The target is a DUF2188 domain-containing protein from Kribbella, possibly a single domain of the full protein. The site of interest spans a helical stretch and neighbouring strands and loops, mixing hydrophobic side chains with several acidic ones.

Target sequence: MSTPALSDKTPRRPAPGSDLARGVPAEFVETYYVDGAWHSRRHDSRVPFASGDDELDQIALGSQVARWNRLPHIIRTASGDIAEVLYVS

Starting nanobody (VHH) sequence: QVQLQESGGGLVQSGGSLRLSCAASRNIGSSGYLGWYRQAPGNQRELVASISSSDYPAYVDSVKGRFTISRDIAENTVYLQMNSLNPEDTAVYYCKGLIKEGGGLNVYWGKGTQVTVSS

The predicted pose of the binder on its target:
């Protein structure tokens, strides 16, 4: 339920510079940490579809949405590094 | 599917230590995310510590430096070493696992183990 205003309080995903070097898929669900909270977003949206304080709950929710949409799930550490990429089998 | 069983809780004096164990009912390998939660009376269950599939640990601020999460992949067991315990650590401690099955992560909870820290 994020607002569309990108210049205000809406959390944004970390800069993607290292993703290209790692061969990250172009279409995905991503779970990441910004400003004290965990978020999940789809690759084609800058705005997360879910956010929360609990790391494992947010990873689990991101996994459900990724599986539902048949997308890989990128899970990041709190520092922004890729911890895991789960591919749809 | 997978059952998670906690053990190692009990009564301990302030300043003491306990080690909690969370054993999985089958070989889960190195995959998955595992975490310890606690619920004190009158409070909501809260994440305390987690360990990723790459053995990357994370902790909430209130336990950093006192608690250590670790995993023994061969024994399918996750541990929480709790040192310098104080009465505010009193809670039921639960193990949670996000276990890779098929194309995603399935959620499992243990039944909990009581930790009581006396002053």
């Amino acid at each position: 339920m994020s607002t569309p205003a990108l210049s205000d309080k809406t959390p944004r995903r970390p800069a993607p510079g290292s993703d290209l070097a790692r061969g990250v898929p172009a279409e995905f669900v991503e779970t990441y940490y910004v400003d004290g909270a965990w978020h999940s977003r789809r690759h084609d949206s800058r705005v997360p579809f879910a956010s929360g304080d609990d790391e494992l709950d947010q990873i689990a929710l991101g996994s459900q949405v990724a599986r539902w949409n048949r997308l890989p799930h990128i899970i990041r550490t709190a520092s922004g590094d890729i911890a895991e990429v789960l591919y749809v089998s | 599917q997978v059952q998670l069983q906690e053990s190692g809780g009990g009564l301990v004096q302030s300043g003491g230590s306990l080690r909690l164990s969370c054993a999985a009912s089958r070989n889960i390998g190195s995959s998955g995310y595992l975490g310890w939660y606690r619920q004190a009376p009158g409070n909501q269950r809260e994440l305390v510590a987690s360990i990723s599939s790459s053995d990357y640990p994370a902790y909430v601020d209130s336990v950093k430096g006192r608690f250590t999460i670790s995993r023994d992949i061969a024994e399918n067991t996750v541990y929480l070493q709790m040192n310098s315990l104080n009465p505010e650590d009193t809670a039921v401690y639960y193990c949670k696992g996000l276990i890779k099955e098929g194309g995603g992560l399935n959620v499992y909870w243990g039944k909990g183990t009581q930790v009581t820290v006396s002053s």

Numbering is sequential along each chain, with no antibody scheme applied. All structures and binding outcomes here are computed rather than measured. Each round changes the baseline, meaning the best design so far.

## Round 1: K100W and L105I

In the binder's CDR3, Lys100 rests against the target's Leu86, while Leu105 touches that residue and Ser63 and makes backbone hydrogen bonds to Ser63 and Arg67. As for K100W with L105I, the binder is predicted to bind better, and both substitutions enter the baseline.

The pose shifts. Trp100 covers the target's Ile59, Ser63 and Leu86 and hydrogen-bonds to Ser63, while Ile105 meets Ala60 and Ser63. Elsewhere, the binder gains contacts with Glu55 and Ala83, and its Asn106 loses a hydrogen bond to Arg67. Extra hydrophobic burial may help, but this round cannot apportion credit.

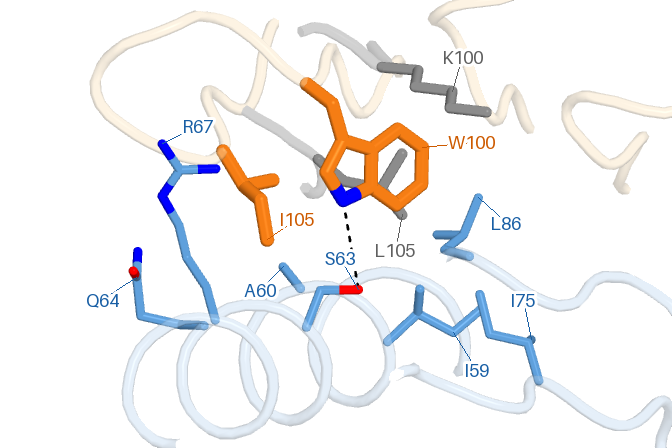
K100W and L105I near the target's Ile59, Ala60, Ser63 and Leu86, with old side chains gray, new ones orange and target residues blue. Here and below, any dashes link polar atoms that lie close in one sampled model; the text counts only contacts that most of the models share.

## Round 2: L34Q

Leu34 in CDR1 only grazes the target's Leu56. Predicted binding by the L34Q variant resembles that of the baseline, which stays unchanged. Glutamine is just as peripheral, which probably explains why its polarity matters little.

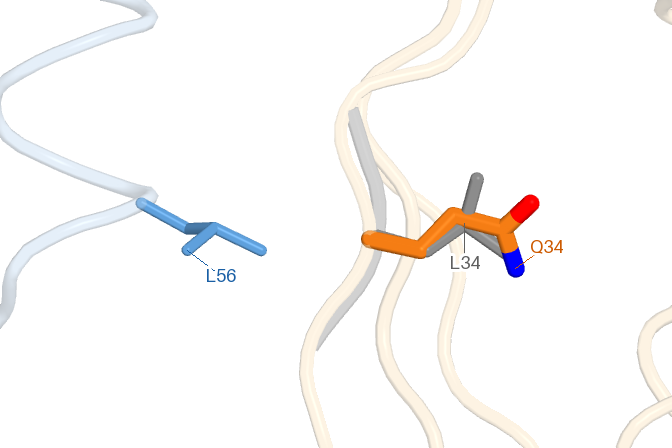
L34Q beside the target's Leu56.

## Round 3: W100N

Trp100 in CDR3 spans the target's Ile59, Ser63 and Leu86. The binder bearing W100N is predicted to stick less well than the baseline. Asparagine keeps no stable contact, suggesting that a small polar group cannot replace a broad ring on this largely hydrophobic patch.

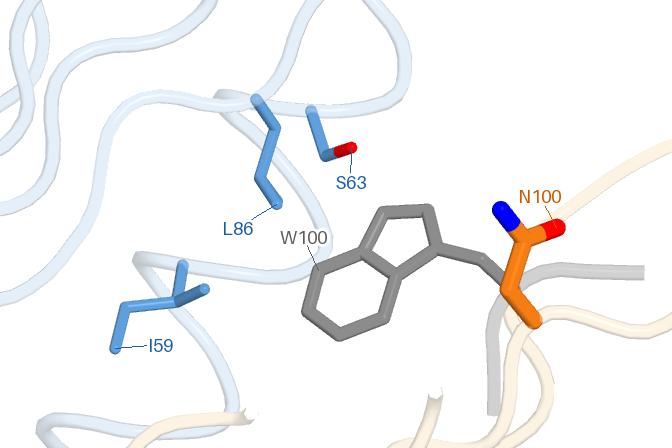
W100N with the target's Ile59, Ser63 and Leu86.

## Round 4: Y56P

The binder's Tyr56, in CDR2, lies against the target's Thr77, Asp81 and Ala83 and hydrogen-bonds to Asp81. The predicted consequence of Y56P is greatly weakened binding.

Proline makes no lasting contact, and the binder moves, losing several interactions with the target's Glu55 and bringing its own Asp55 near that like charge. Both the missing ring and proline's constrained backbone could contribute.

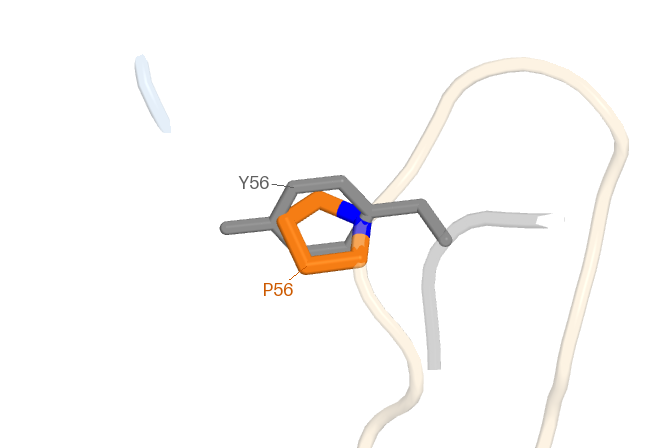
Y56P, with the earlier binder superimposed on the new pose.

## Round 5: S54Y and Y56R

In CDR2, Ser54 hydrogen-bonds to the target's Glu84 through backbone and side chain, and Tyr56 covers Thr77, Asp81 and Ala83. With S54Y and Y56R, the binder ends up binding worse in the model.

Tyr54 leans on the target's Glu84 and bonds to the Val85 backbone. Arg56 keeps Ala83 and reaches the backbones of Asp8 and Ile82. These contacts apparently fail to repay the lost bonds to Glu84, Asp81 and Ser63, though neither substitution can be blamed alone.

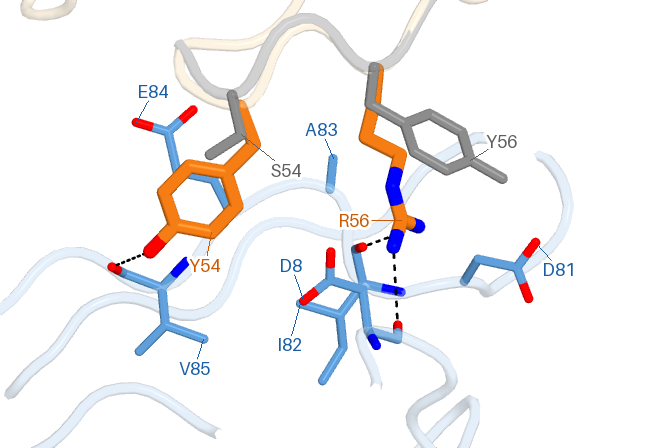
S54Y and Y56R near the target's Asp8 and Asp81 through Val85.

## Round 6: K96M

Lys96 in CDR3 forms salt bridges with the target's Asp54 and Asp57 and lies against Leu56. Computed binding by the K96M variant falls far behind the baseline's, and no reliable pose emerges. Methionine has similar reach but no charge, so the salt bridges are probably what matters.

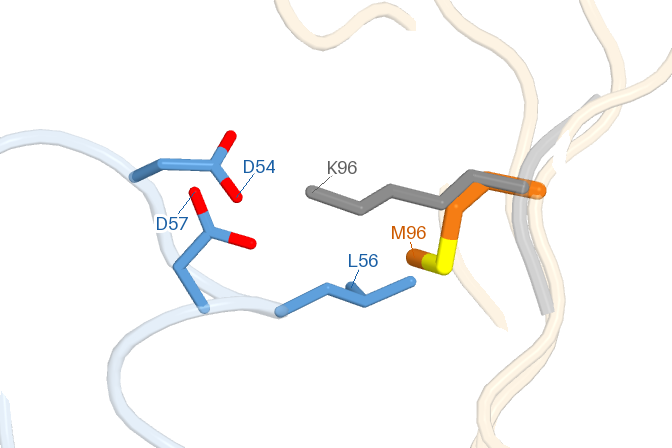
K96M overlaid on the baseline pose, with the target's Asp54, Leu56 and Asp57.

## Round 7: K96Y

The same lysine, paired with the target's two aspartates, now becomes tyrosine. The binder bearing K96Y is expected to stick far worse than the baseline, and the model cannot place it confidently. A ring and hydroxyl seem no better than methionine at replacing the positive charge.

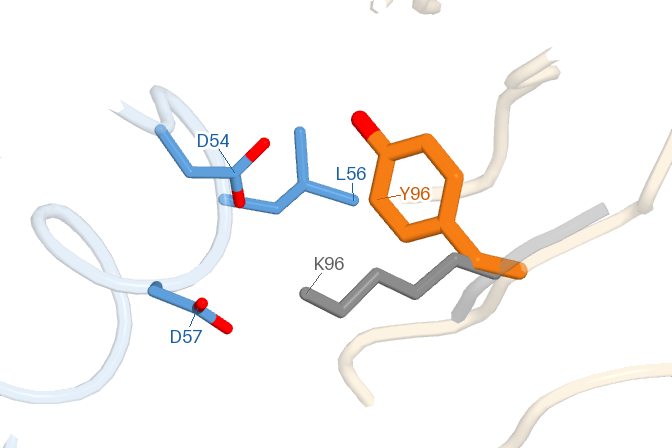
K96Y overlaid on the baseline pose, with the target's Asp54, Leu56 and Asp57.

## Round 8: G102D

Gly102 in CDR3 makes only glancing contact with the target's Arg67. The modelled consequence of G102D is preserved binding, and the baseline keeps glycine. Asp102 bonds to Arg67 through its backbone, without forming a salt bridge, while Trp100 loses its hydrogen bond to the target's Ser63. The two changes may cancel.

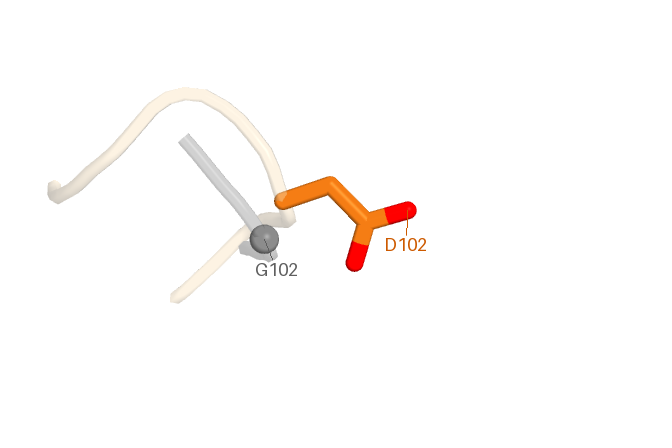
The binder around G102D.

## Round 9: L98E

Leu98 in CDR3 nestles against the target's Leu56, Ile59 and Ala60. As for L98E, the predicted binding is much worse, with no dependable pose. Burying a carboxylate against these nonpolar residues, near the target's Asp57, is likely to be costly.

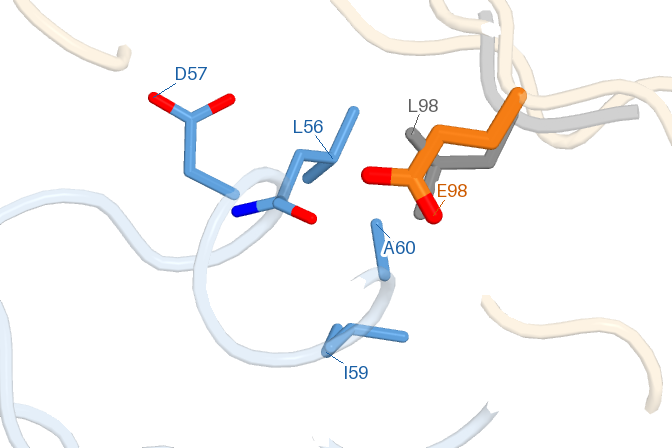
L98E overlaid on the baseline pose, with the target's Leu56, Asp57, Ile59 and Ala60.

## Round 10: V107I

Val107 in CDR3 scarcely reaches the target's Ala60. Predicted binding by the V107I variant matches that of the baseline, so valine stays. Isoleucine does settle against Ala60, but the added contact is presumably too minor to matter.

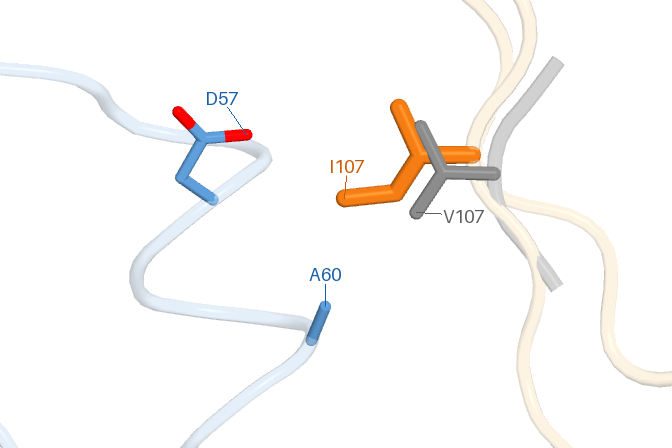
V107I near the target's Asp57 and Ala60.

## Round 11: G35L

Gly35 in CDR1 just brushes the target's Leu56. The binder bearing G35L is predicted to stick far less well than the baseline, and it finds no convincing pose. Light contact need not mean spare room: a leucine here may crowd the target or neighbouring binder residues.

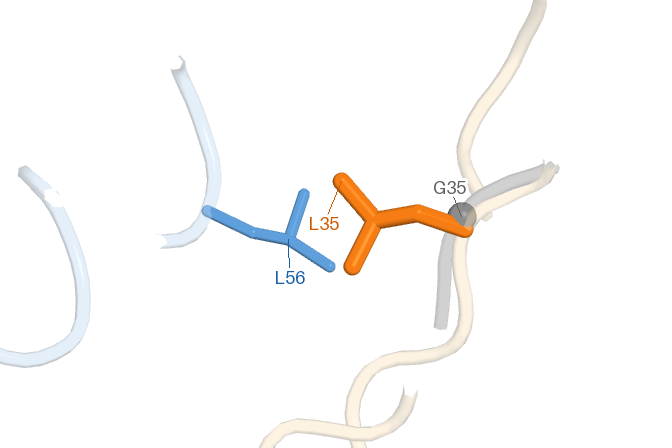
G35L overlaid on the baseline pose, beside the target's Leu56.

## Round 12: S50E and G102D

Ser50 in CDR2 hydrogen-bonds to the target's Glu55, while Gly102 in CDR3 hardly touches Arg67. The computed consequence of S50E with G102D is sharply weakened binding.

Asp102 behaves as in round 8, but Glu50 replaces a hydrogen bond with a negative charge beside the target's Glu55. Because G102D alone is neutral, that repulsion is the likely cause.

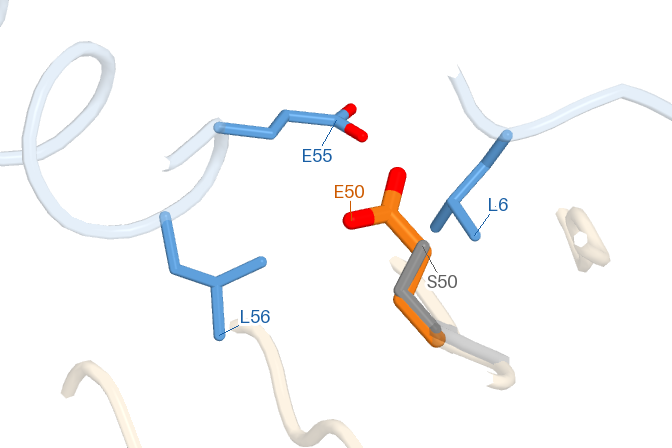
S50E near the target's Leu6, Glu55 and Leu56.

## Round 13: S53N

Ser53 in CDR2 makes a backbone hydrogen bond to the target's Glu84. With S53N, the binder ends up with better predicted binding and becomes the baseline. Asparagine retains the bond and also rests against Glu84, plausibly adding contact area while staying polar enough for an acidic neighbour.

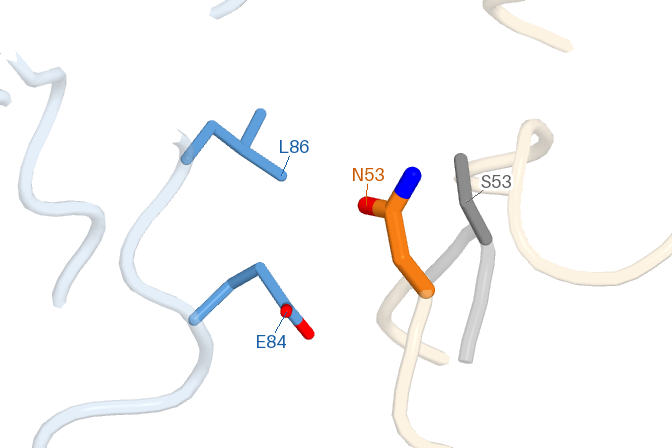
S53N with the target's Glu84 and Leu86.

## Round 14: Y33R

Tyr33 in CDR1 hydrogen-bonds to the target's Glu55 and covers Leu56, Ile59 and Ile75. Modelled binding by the Y33R variant trails the baseline's by a wide margin, with no trustworthy pose. Despite the nearby acid, this mostly hydrophobic surface appears to suit a ring better than a flexible, charged chain.

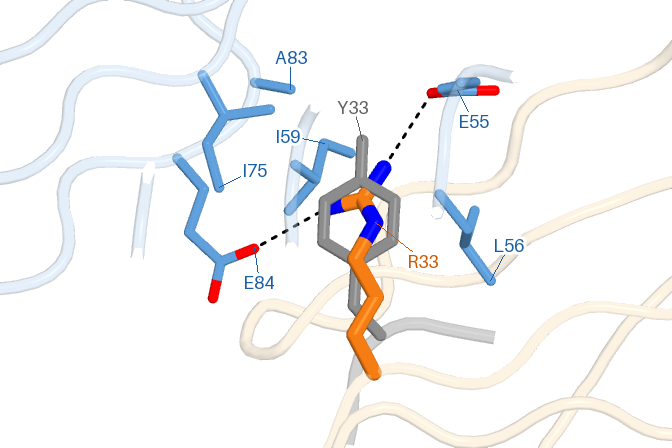
Y33R with the target's Glu55, Leu56, Ile59 and Ile75.

## Round 15: L98W

Leu98 again provides the starting contacts, on the target's Leu56, Ile59 and Ala60. The binder bearing L98W is expected to stick much worse than the baseline, and its placement is uncertain. Tryptophan is hydrophobic but probably too bulky for this space.

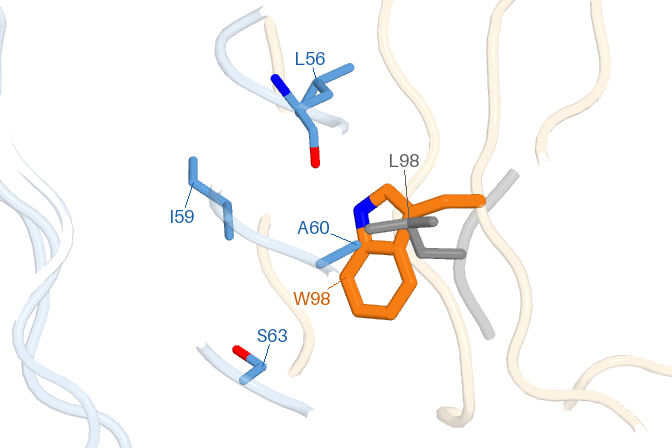
L98W with the target's Leu56, Ile59, Ala60 and Ser63.

## Round 16: N53S and W100R

Asn53 in CDR2 engages the target's Glu84, and Trp100 in CDR3 covers Ile59, Ser63 and Leu86. The predicted consequence of N53S with W100R is weakened binding.

Arg100 keeps Leu86 and forms a salt bridge with Glu84, but gives up Ile59 and Ser63. Ser53 hydrogen-bonds to Glu84, while the binder's Ser52 and Ser54 stop doing so. Since N53S undoes an earlier gain, arginine's share of the loss is unclear.

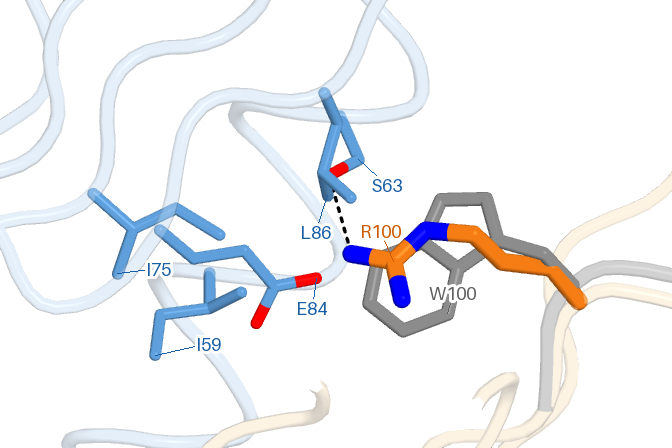
W100R with the target's Ile59, Ser63, Glu84 and Leu86.

## Round 17: L98M

Methionine now replaces Leu98 against the target's Leu56, Ile59 and Ala60. As for L98M, the binder ends up far worse in predicted binding.

Met98 touches the same residues, so its own contacts do not explain the drop. The binder's Tyr33 loses its bond to Glu55 and its Ser52 leaves Ala83, hinting that the longer chain disturbs the surrounding fit.

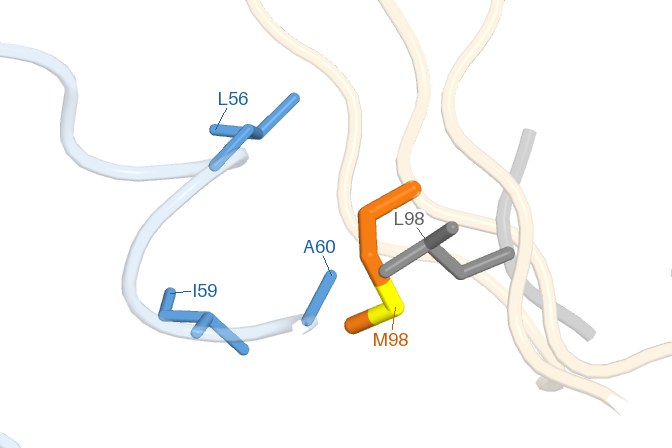
L98M with the target's Leu56, Ile59 and Ala60.

## Round 18: L98V

Valine next replaces Leu98 against the same target residues, Leu56, Ile59 and Ala60. Predicted binding by the L98V variant far surpasses that of the baseline, and the substitution is carried forward.

Val98 keeps Leu56 and Ala60 but no longer reaches Ile59, so added contact is not the explanation. Together with the glutamate, tryptophan and methionine results, this suggests a tight space that prefers a compact hydrophobic residue.

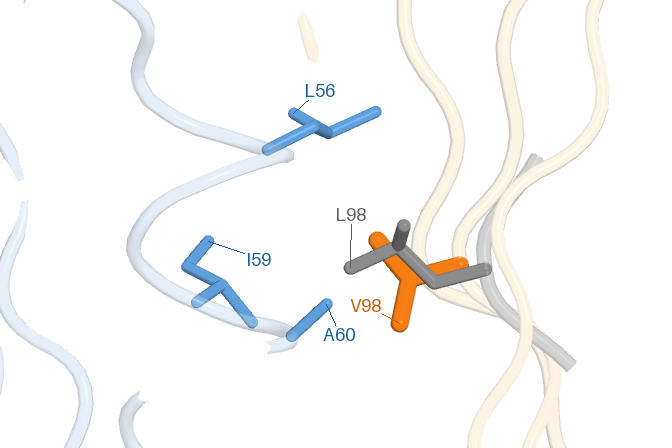
L98V with the target's Leu56, Ile59 and Ala60.

## Round 19: I105L

Ile105 in CDR3 lies along the target's Ala60, Ser63, Gln64 and Arg67. The binder bearing I105L is predicted to stick less well than the baseline, so isoleucine stays. Leucine loses the Arg67 contact, suggesting that isoleucine's branching fits this helical surface better.

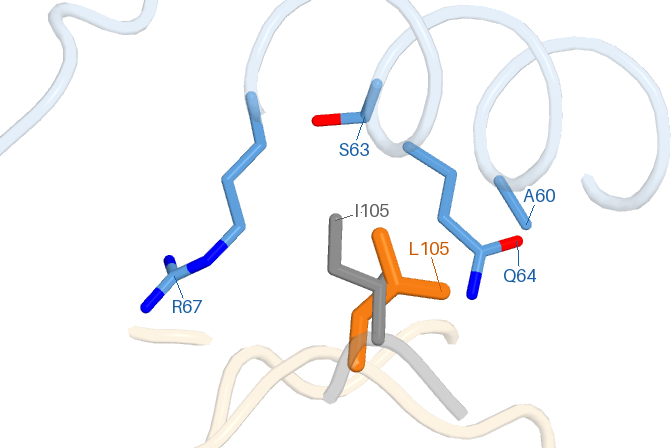
I105L with the target's Ala60, Ser63, Gln64 and Arg67.

## What the predictions favor

The best design carries S53N, L98V, K100W and L105I. It has a confidently modelled interface and is predicted to bind far better than the starting nanobody.

Final sequence: QVQLQESGGGLVQSGGSLRLSCAASRNIGSSGYLGWYRQAPGNQRELVASISNSDYPAYVDSVKGRFTISRDIAENTVYLQMNSLNPEDTAVYYCKGVIWEGGGINVYWGKGTQVTVSS

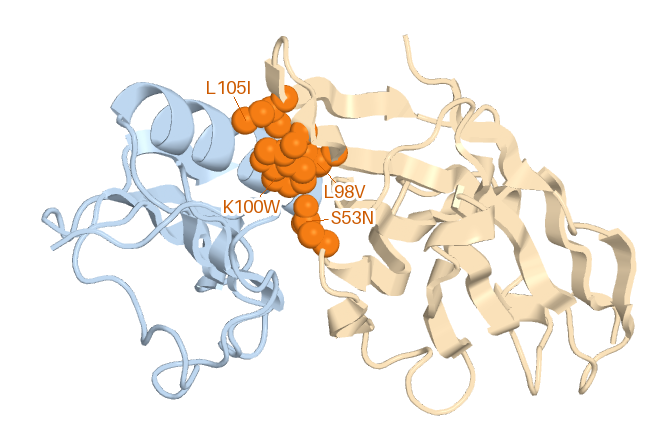
The final complex, with the target pale blue, the binder pale orange and side chains that differ from the start as orange spheres.

On the target's hydrophobic surface, the predictions favor closely fitted shapes: Tyr33 over Leu56, Ile59 and Ile75, compact Val98 on Leu56 and Ala60, broad Trp100 across Ile59 and Leu86, and Ile105 along the helix.

Its acidic residues call for complementary partners: positive Lys96 for Asp54 and Asp57, neutral Ser50 for Glu55, polar Ser52, Asn53 and Ser54 for Glu84, and aromatic Tyr56 for Asp81 and its neighbours.

Binder positions 34, 102 and 107 tolerate the substitutions tried without predicted gain. The predictions argue against bulk at 35, long or charged side chains at 98, an acid at 50, loss of charge at 96, and loss of the rings at 33, 56 and 100.